This site on a DNA recombinase from Erysipelotrichales poses a mixed chemical problem: a binder must cover a largely helical stretch of nonpolar side chains while accommodating the charged residues among and around them. All structures and outcomes here were computed by structure prediction, and binding was never measured.

Target: MTTENSVIVGYARVSSRDQNLDRQIMQLLPLITNERYLFQDKQSGRNFDRPEYQRMKDFLRRGDTLIICSLDRLGRNATEMEKEWKELTDRGIYLRVLDMPILDTKPGQDTMNQLVSKVVFDLLSYIAQMEREKIRERQREGIAAAKKAGRPTGRPRIEFPKNWAEIIKQYESGDITAQKAQQDLNLKPGTFYNLLRRYRKR

Starting minibinder, 82 residues: DEKFIKKLLIKFVKYFAKEHKLSKKEEKKLFRVLDRNFDNILALVYYYVKDDKGEENYEKYVLKFFLSLFDGAGSFFFKFIQ

The two are predicted to dock like this:
Amino acid sequence: MTTENSVIVGYARVSSRDQNLDRQIMQLLPLITNERYLFQDKQSGRNFDRPEYQRMKDFLRRGDTLIICSLDRLGRNATEMEKEWKELTDRGIYLRVLDMPILDTKPGQDTMNQLVSKVVFDLLSYIAQMEREKIRERQREGIAAAKKAGRPTGRPRIEFPKNWAEIIKQYESGDITAQKAQQDLNLKPGTFYNLLRRYRKR
Amino acid sequence: DEKFIKKLLIKFVKYFAKEHKLSKKEEKKLFRVLDRNFDNILALVYYYVKDDKGEENYEKYVLKFFLSLFDGAGSFFFKFIQ
């Protein structure tokens, strides 16, 4: 009903899009009831582990307001963001999203708040799908380009010298030594035997 | 009028698609998203956009409201396409 003692809470965390926690804090502090109502998840590893977010959710009560800088503080994708949005708003928590004020919930306007959220989250899902399709398209183009360019892959193949057949005939008949054949072909021993192996596999 | 609001929405989507250089496929998907939300959008227009004595002013305010919906989502959109 009326909670004249309701509080305004802030939440900040590091994300792939926003590594600047200090900027978020600077935006949030003037808007929250007290600095002790600022909850922060600092990078603690690699995952979406957010213990302060859960502690904040346990702290929040009906009539309180949560302020976040961006929706991606609520989840990793549009589905998770929408799930958290609905959970909080169903509990009677008011939300403000600083970079998307149309999502700011207003007391006594539950129907309108839900309509706005449905439109916005459907648009975000569309944007996410479009981004994934463009990434896949670039990956397909890169693979195709590599395949077309892949014929000259790795090291160039060493070609047989013009006089190869003549010298090898002499070598295999015993007329000249391997050392003499290498000298006449102007090849290092490793290259000579590599080419000889290729030649015999024919 | 519902038909009038829908015509304005179509006009706005074409403007948005041109401004952000969406493909025909991307534009068609956007129409589909908005069409499935049309009743919600209509209710929001009636609630947020005050009736005005001039049709030109009302159209301007409706289009401005559509822009505000996309400015929120657009902040993610611009970041993705850059």
């Amino acid at each position: 009903m009326t909670t004249e003692n309701s509080v305004i809470v802030g939440y900040a965390r590091v994300s792939s899009r926003d590594q600047n926690l200090d900027r978020q804090i600077m935006q949030l502090l003037p808007l929250i009831t007290n600095e002790r109502y600022l909850f922060q998840d600092k990078q603690s590893g690699r995952n979406f582990d957010r213990p302060e977010y859960q502690r904040m959710k346990d702290f929040l009560r009906r009539g309180d307001t949560l302020i976040i800088c961006s929706l991606d503080r609520l989840g990793r994708n549009a589905t998770e963001m929408e799930k958290e949005w609905k959970e909080l708003t169903d509990r009677g928590i008011y939300l403000r999203v600083l970079d998307m004020p149309i999502l700011d919930t207003k007391p006594g306007q539950d129907t309108m708040n839900q309509l706005v959220s449905k439109v916005v989250f459907d648009l975000l899902s569309y944007i996410a799908q479009m981004e994934r399709e463009k990434i896949r398209e670039r990956q397909r183009e890169g693979i195709a380009a590599a395949k077309k360019a892949g014929r000259p892959t790795g090291r160039p193949r060493i070609e047989f010298p013009k006089n190869w057949a003549e010298i090898i005939k002499q070598y295999e008949s015993g007329d000249i030594t391997a050392q003499k054949a290498q000298q006449d072909l102007n090849l290092k021993p490793g290259t000579f035997y590599n080419l000889l192996r290729r030649y015999r596999k024919r | 009028d519902e038909k009038f609001i829908k015509k304005l929405l179509i006009k706005f989507v074409k403007y948005f698609a041109k401004e952000h250089k969406l493909s025909k496929k991307e534009e068609k998907k956007l129409f589909r998203v908005l069409d499935r939300n049309f009743d919600n959008i209509l209710a929001l227009v009636y609630y947020y956009v005050k009736d005005d004595k001039g049709e030109e002013n009302y159209e301007k305010y409706v289009l401005k409201f559509f822009l505000s919906l996309f400015d929120g989502a657009g902040s993610f959109f611009f970041k993705f396409i850059q």

The starting binder met the target mainly through its second and third helices. Every swap below was made in the binder.

## Candidate 1: L30I, L34V, R36Y

The interface after L30I, L34V and R36Y was predicted to be much less stable. On helix 2, L30 had rested against target Y126, L34 had grazed target L123, and R36 had formed a salt bridge with target D122. Losing that charge pair may have hurt, as may adding two beta-branched residues to a helix, but no reliable pose emerged to tell.

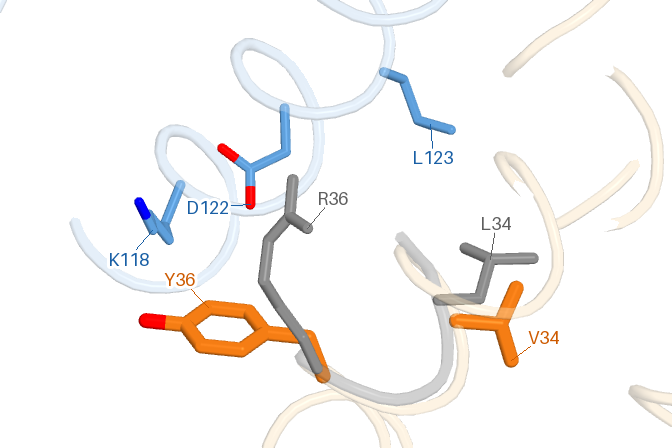
R36Y and L34V overlaid on the earlier pose, with old side chains gray, new ones orange, and target K118, D122 and L123 blue. Dashes in these pictures mark polar contacts in a single prediction; only those that persist from model to model count as bonds in the text.

## Candidate 2: E26D, Y47M, L69H

Put simply, E26D, Y47M and L69H made the predicted grip far looser. Previously, E26 had paired with target K134, Y47 had hydrogen-bonded to target Q109, and L69 had touched target V119. The variant could not be placed with confidence. Aspartate's shorter reach, the missing hydroxyl and a polar histidine beside valine were all possible causes.

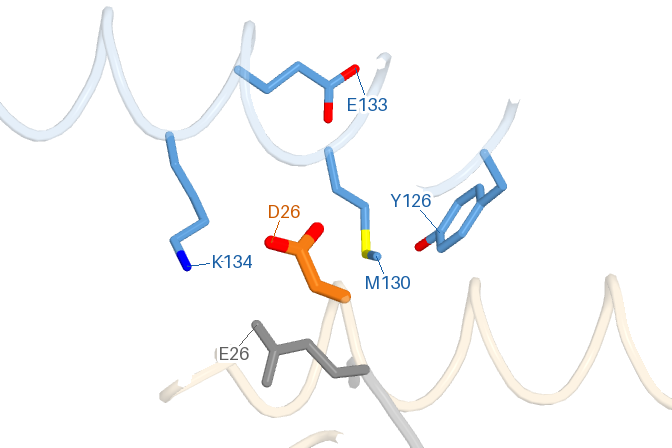
E26D beside target Y126, M130, E133 and K134.

## Candidate 3: L30D, R36M, Y48W

After L30D, R36M and Y48W, the binder was expected to bind much more loosely, and its placement was uncertain. Aspartate put a charge where leucine had covered target Y126, while methionine could not keep the salt bridge to target D122. Either could have been costly, as could extra bulk at position 48, which had only skimmed target Q109 and V116.

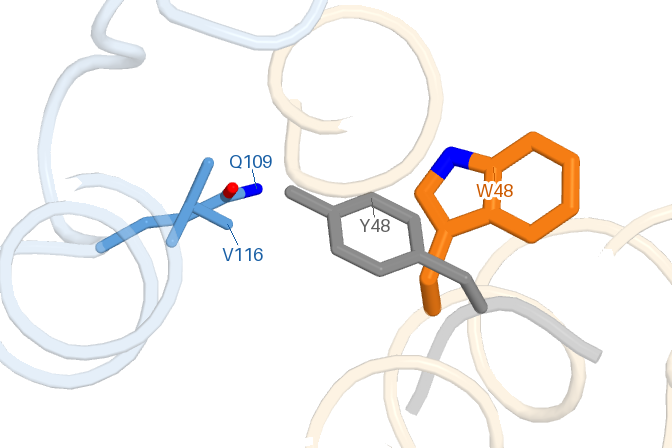
Y48W overlaid on the earlier pose, near target Q109 and V116.

## Candidate 4: Y15A, E26Q, A73L

The modelled interface after Y15A, E26Q and A73L was more stable, and this candidate became the current lead. L73 settled against target L123 and I127, which alanine had hardly reached, suggesting better filling of a nonpolar gap. Q26 gave up the salt bridge to target K134 but kept its contacts with Y126 and M130. Position 15 had no lasting target contact in either form.

Elsewhere, binder K79 gained hydrogen bonds to target R17 and S70, while binder Y47 let go of target Q109. No single swap could be credited.

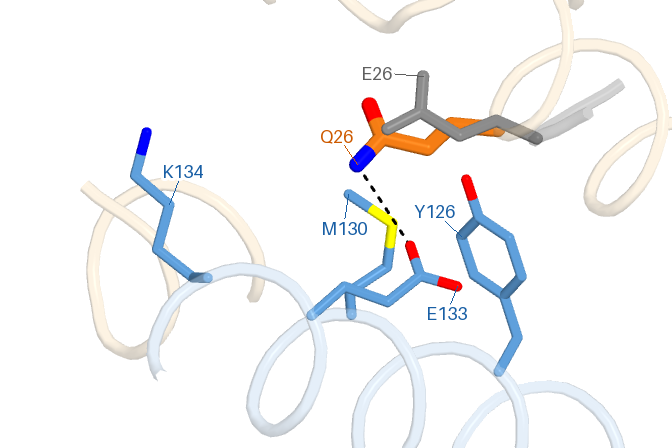
E26Q beside target Y126, M130, E133 and K134.

## Candidate 5: L44R, S68K, L69F

Together, L44R, S68K and L69F were predicted to make the binder stick far less tightly. L44 had faced target L115 and V116, an unpromising home for arginine's charge. S68 and L69 had only brushed the surface around target I102. Without a dependable pose, the effects of charge and bulk could not be separated.

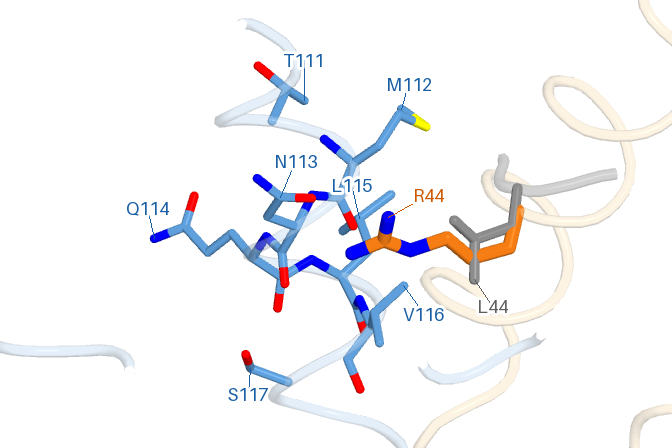
L44R overlaid on the earlier pose, near target M112, L115 and V116.

## Candidate 6: K29R, Y47L, S68D

After K29R, Y47L and S68D, the binder was expected to bind about as before, so the current lead stayed. R29 preserved the salt bridge to target E133, L47 still met target M112, and D68 leaned on target I102. Keeping a positive charge at 29 and nonpolar bulk at 47 apparently sufficed here.

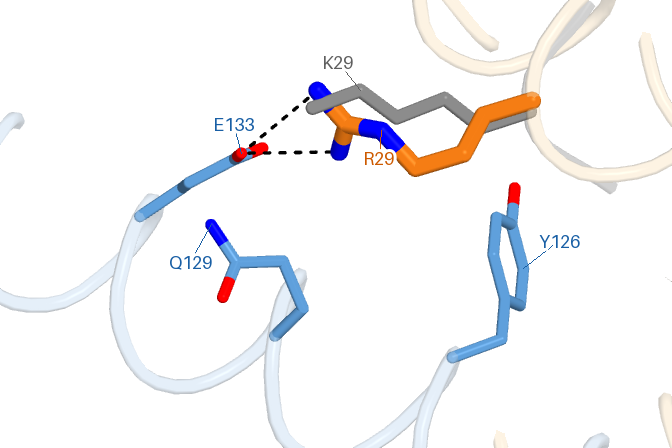
K29R beside target Y126, Q129 and E133.

## Candidate 7: A43Q, K79R, F80N

The interface after A43Q, K79R and F80N was predicted to be much more stable, and all three swaps entered the current lead. Q43 reached target M112 and L115, where alanine had only grazed the latter. K79 had formed a salt bridge with target D99; R79 bridged both D99 and D72 and kept the hydrogen bond to S70, despite the like charge of target R73 nearby. N80 gave up phenylalanine's contact with target M81 and hydrogen-bonded to D72.

Arginine's broad charged group and asparagine's amide plausibly suited this acidic patch, although their contributions were not isolated. Binder L44 and L69 also gained contacts with target I102 and M100, respectively.

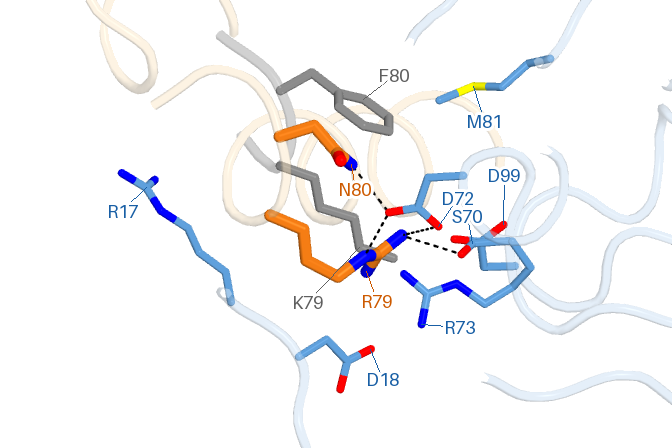
K79R and F80N among target D18, S70, D72, R73, M81 and D99.

## Candidate 8: L30K, F76N, R79T

In short, L30K, F76N and R79T made the modelled hold far weaker, leaving no trustworthy pose. L30 had covered target Y126, F76 had nestled among target L71, D72, M81 and I127, and R79 had paired with two target aspartates. The swaps probably stripped away nonpolar packing and charge pairing at once.

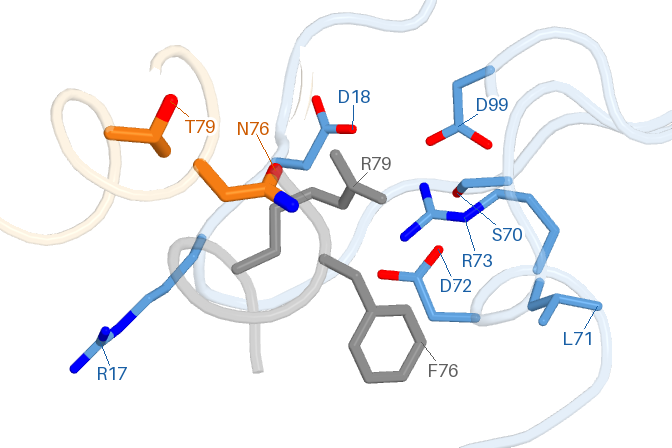
R79T and F76N overlaid on the earlier pose, near target S70, L71, D72 and D99.

## Candidate 9: V33I, Q43I, Y47L

After V33I, Q43I and Y47L, the binder was predicted to bind more loosely. I33 kept target D122 and Y126 but lost L123, and I43 kept target L115 but lost M112. L47 still touched target M112 and had been tolerated in candidate 6, so suspicion fell more on the shape of the two isoleucines.

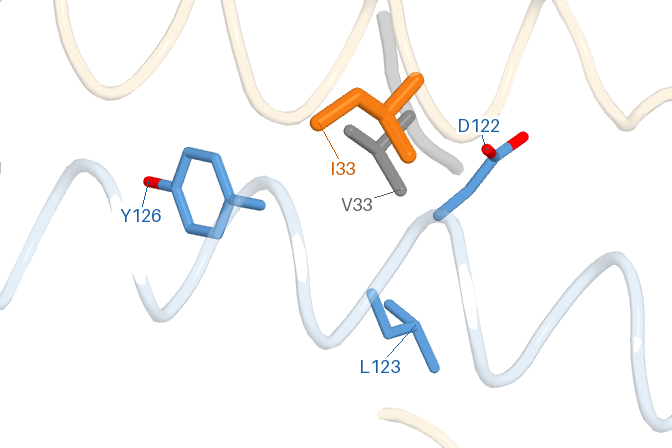
V33I beside target D122, L123 and Y126.

## Candidate 10: L44Y, Y47K, R79K

The computed interface after L44Y, Y47K and R79K was far less stable. L44 had contacted target I102, M112, L115 and V116; tyrosine retained only I102, suggesting a poor fit for its ring. K47 still lay against target M112. K79 made no steady contact, although lysine had done so in candidate 4, so its behavior seemed to depend on the other residues present.

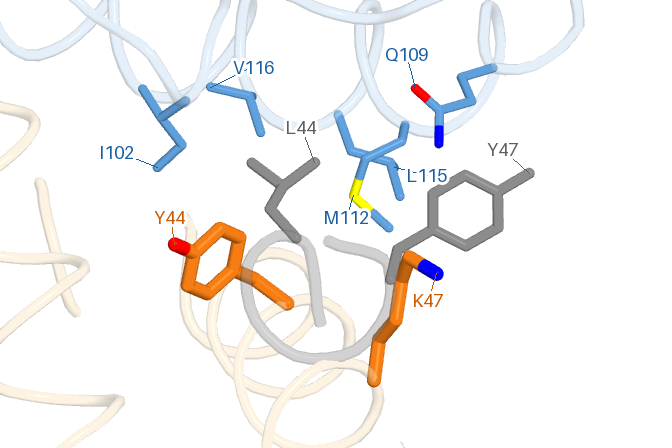
L44Y and Y47K near target I102, Q109, M112, L115 and V116.

## Candidate 11: K29Y, Q43M, L73F

K29Y, Q43M and L73F were expected to make the binder stick much less tightly, and no convincing pose was found. Tyrosine could not replace K29's salt bridge to target E133, and phenylalanine may have crowded the space where L73 now met target M100. The effect of M43, replacing glutamine against target M112 and L115, remained unclear.

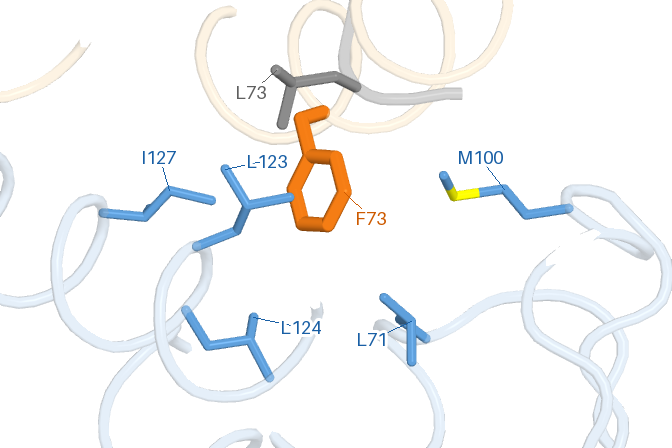
L73F among target L71, M100, L123, L124 and I127.

## Candidate 12: F65M, F76Y, F78S

After F65M, F76Y and F78S, predicted binding was much looser. Y76 kept target M81 and I127 but exchanged L71 and D72 for L124, perhaps to accommodate its hydroxyl. M65 maintained the contact with target I102. Position 78 had no steady target contact before or after, so any cost there went unexplained by the interface.

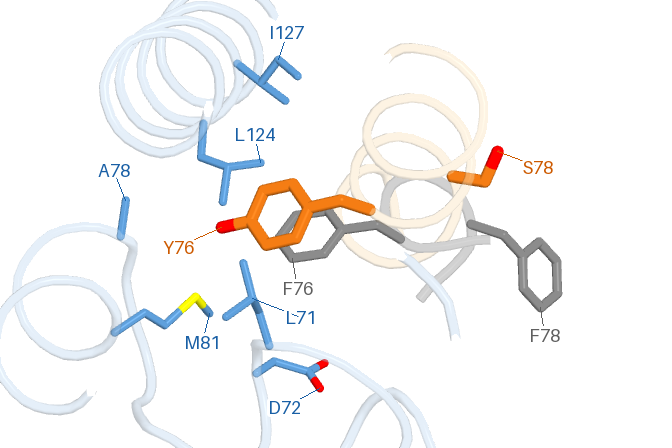
F76Y and F78S with target L71, D72, M81, L124 and I127.

## Candidate 13: Q26R, L44K, L73F

The interface after Q26R, L44K and L73F was modelled as far less stable, with the binder's position unresolved. Q26 had hydrogen-bonded to target E133, and L73 had touched target M100. Lysine at 44 brought charge to the nonpolar cluster around target L115 and V116, echoing candidate 5. However, L73F had also appeared in candidate 11, leaving several suspects.

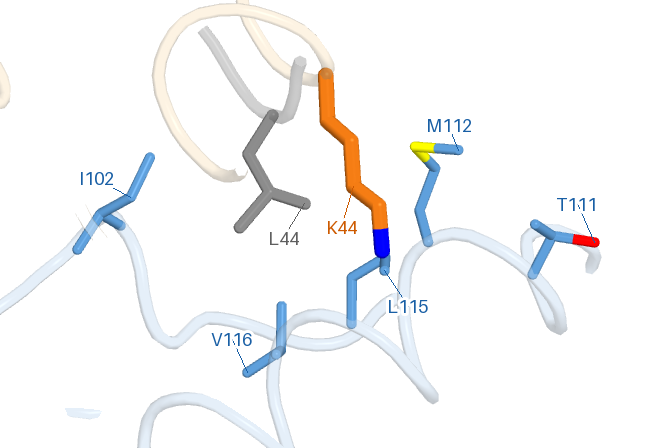
L44K overlaid on the earlier pose, near target I102, M112, L115 and V116.

## Candidate 14: L22I, K29R, R79N

Put simply, L22I, K29R and R79N loosened the predicted grip. Position 22 stayed peripheral, while R29 kept target Y126 and Q129 but lost the salt bridge to E133. N79 touched only target R17, and binder N80 lost its hydrogen bond to target D72. Since K29R had been tolerated earlier, the short, neutral residue at 79 seemed the likelier cause.

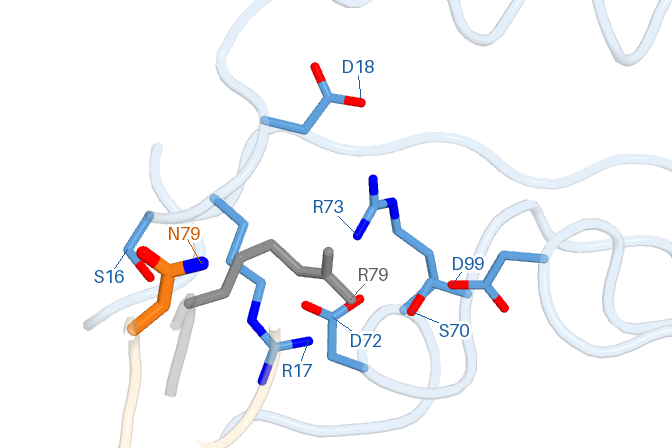
R79N near target R17, D18, S70, D72 and D99.

## Candidate 15: L30I, R79K, I81V

After L30I, R79K and I81V, the binder was expected to bind more loosely, and its pose shifted. I30 still met target Y126, but K79 left the acidic patch and V81 lost isoleucine's contacts with target M130 and E131. Even these conservative swaps appeared enough to release the end of helix 3.

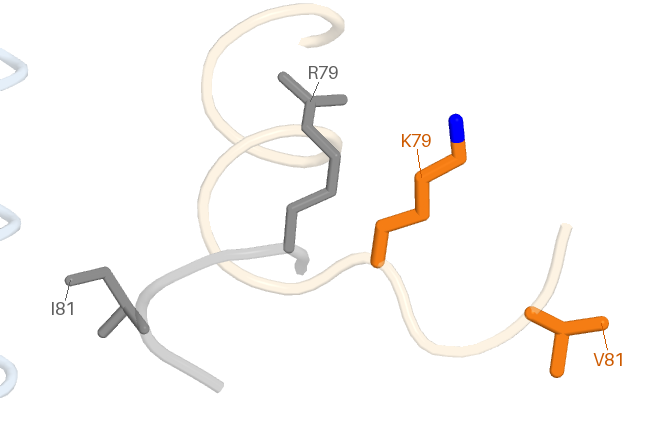
R79K and I81V, with the old binder overlaid on the new pose and no target residue near enough to draw.

## The resulting design

Candidate 7 was the best overall, with far better predicted binding than the start. It carried Y15A, E26Q, A43Q, A73L, K79R and F80N.

Final sequence: DEKFIKKLLIKFVKAFAKEHKLSKKQEKKLFRVLDRNFDNILQLVYYYVKDDKGEENYEKYVLKFFLSLFDGLGSFFFRNIQ

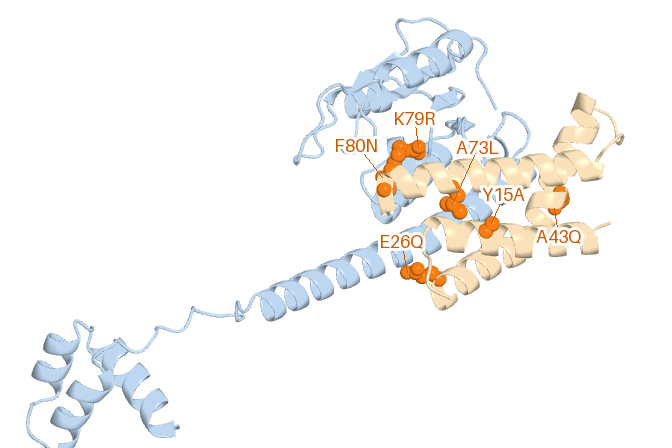
The final complex, with the target pale blue, the binder pale orange and side chains that differ from the start as orange spheres.

## What the target wants

Because swaps came in groups, preferences at single positions remain inferences. On binder helix 2, the predictions favored glutamine at 26, leucine at 30 and valine at 33 around target Y126, with positive residues at 29 and 36 facing target E133 and D122. Glutamine at 43 and leucine at 44 covered the patch around target M112 and L115. On helix 3, they favored leucine at 73, phenylalanine at 76 and isoleucine at 81 for packing, with arginine at 79 and asparagine at 80 engaging the acidic patch around target D72.

The predictions disfavored combinations that put charge at binder positions 30 or 44, aromatic rings at 44 or 73, or added polarity at 76, as well as those that removed the positive charge at 29 or 36 or replaced arginine at 79.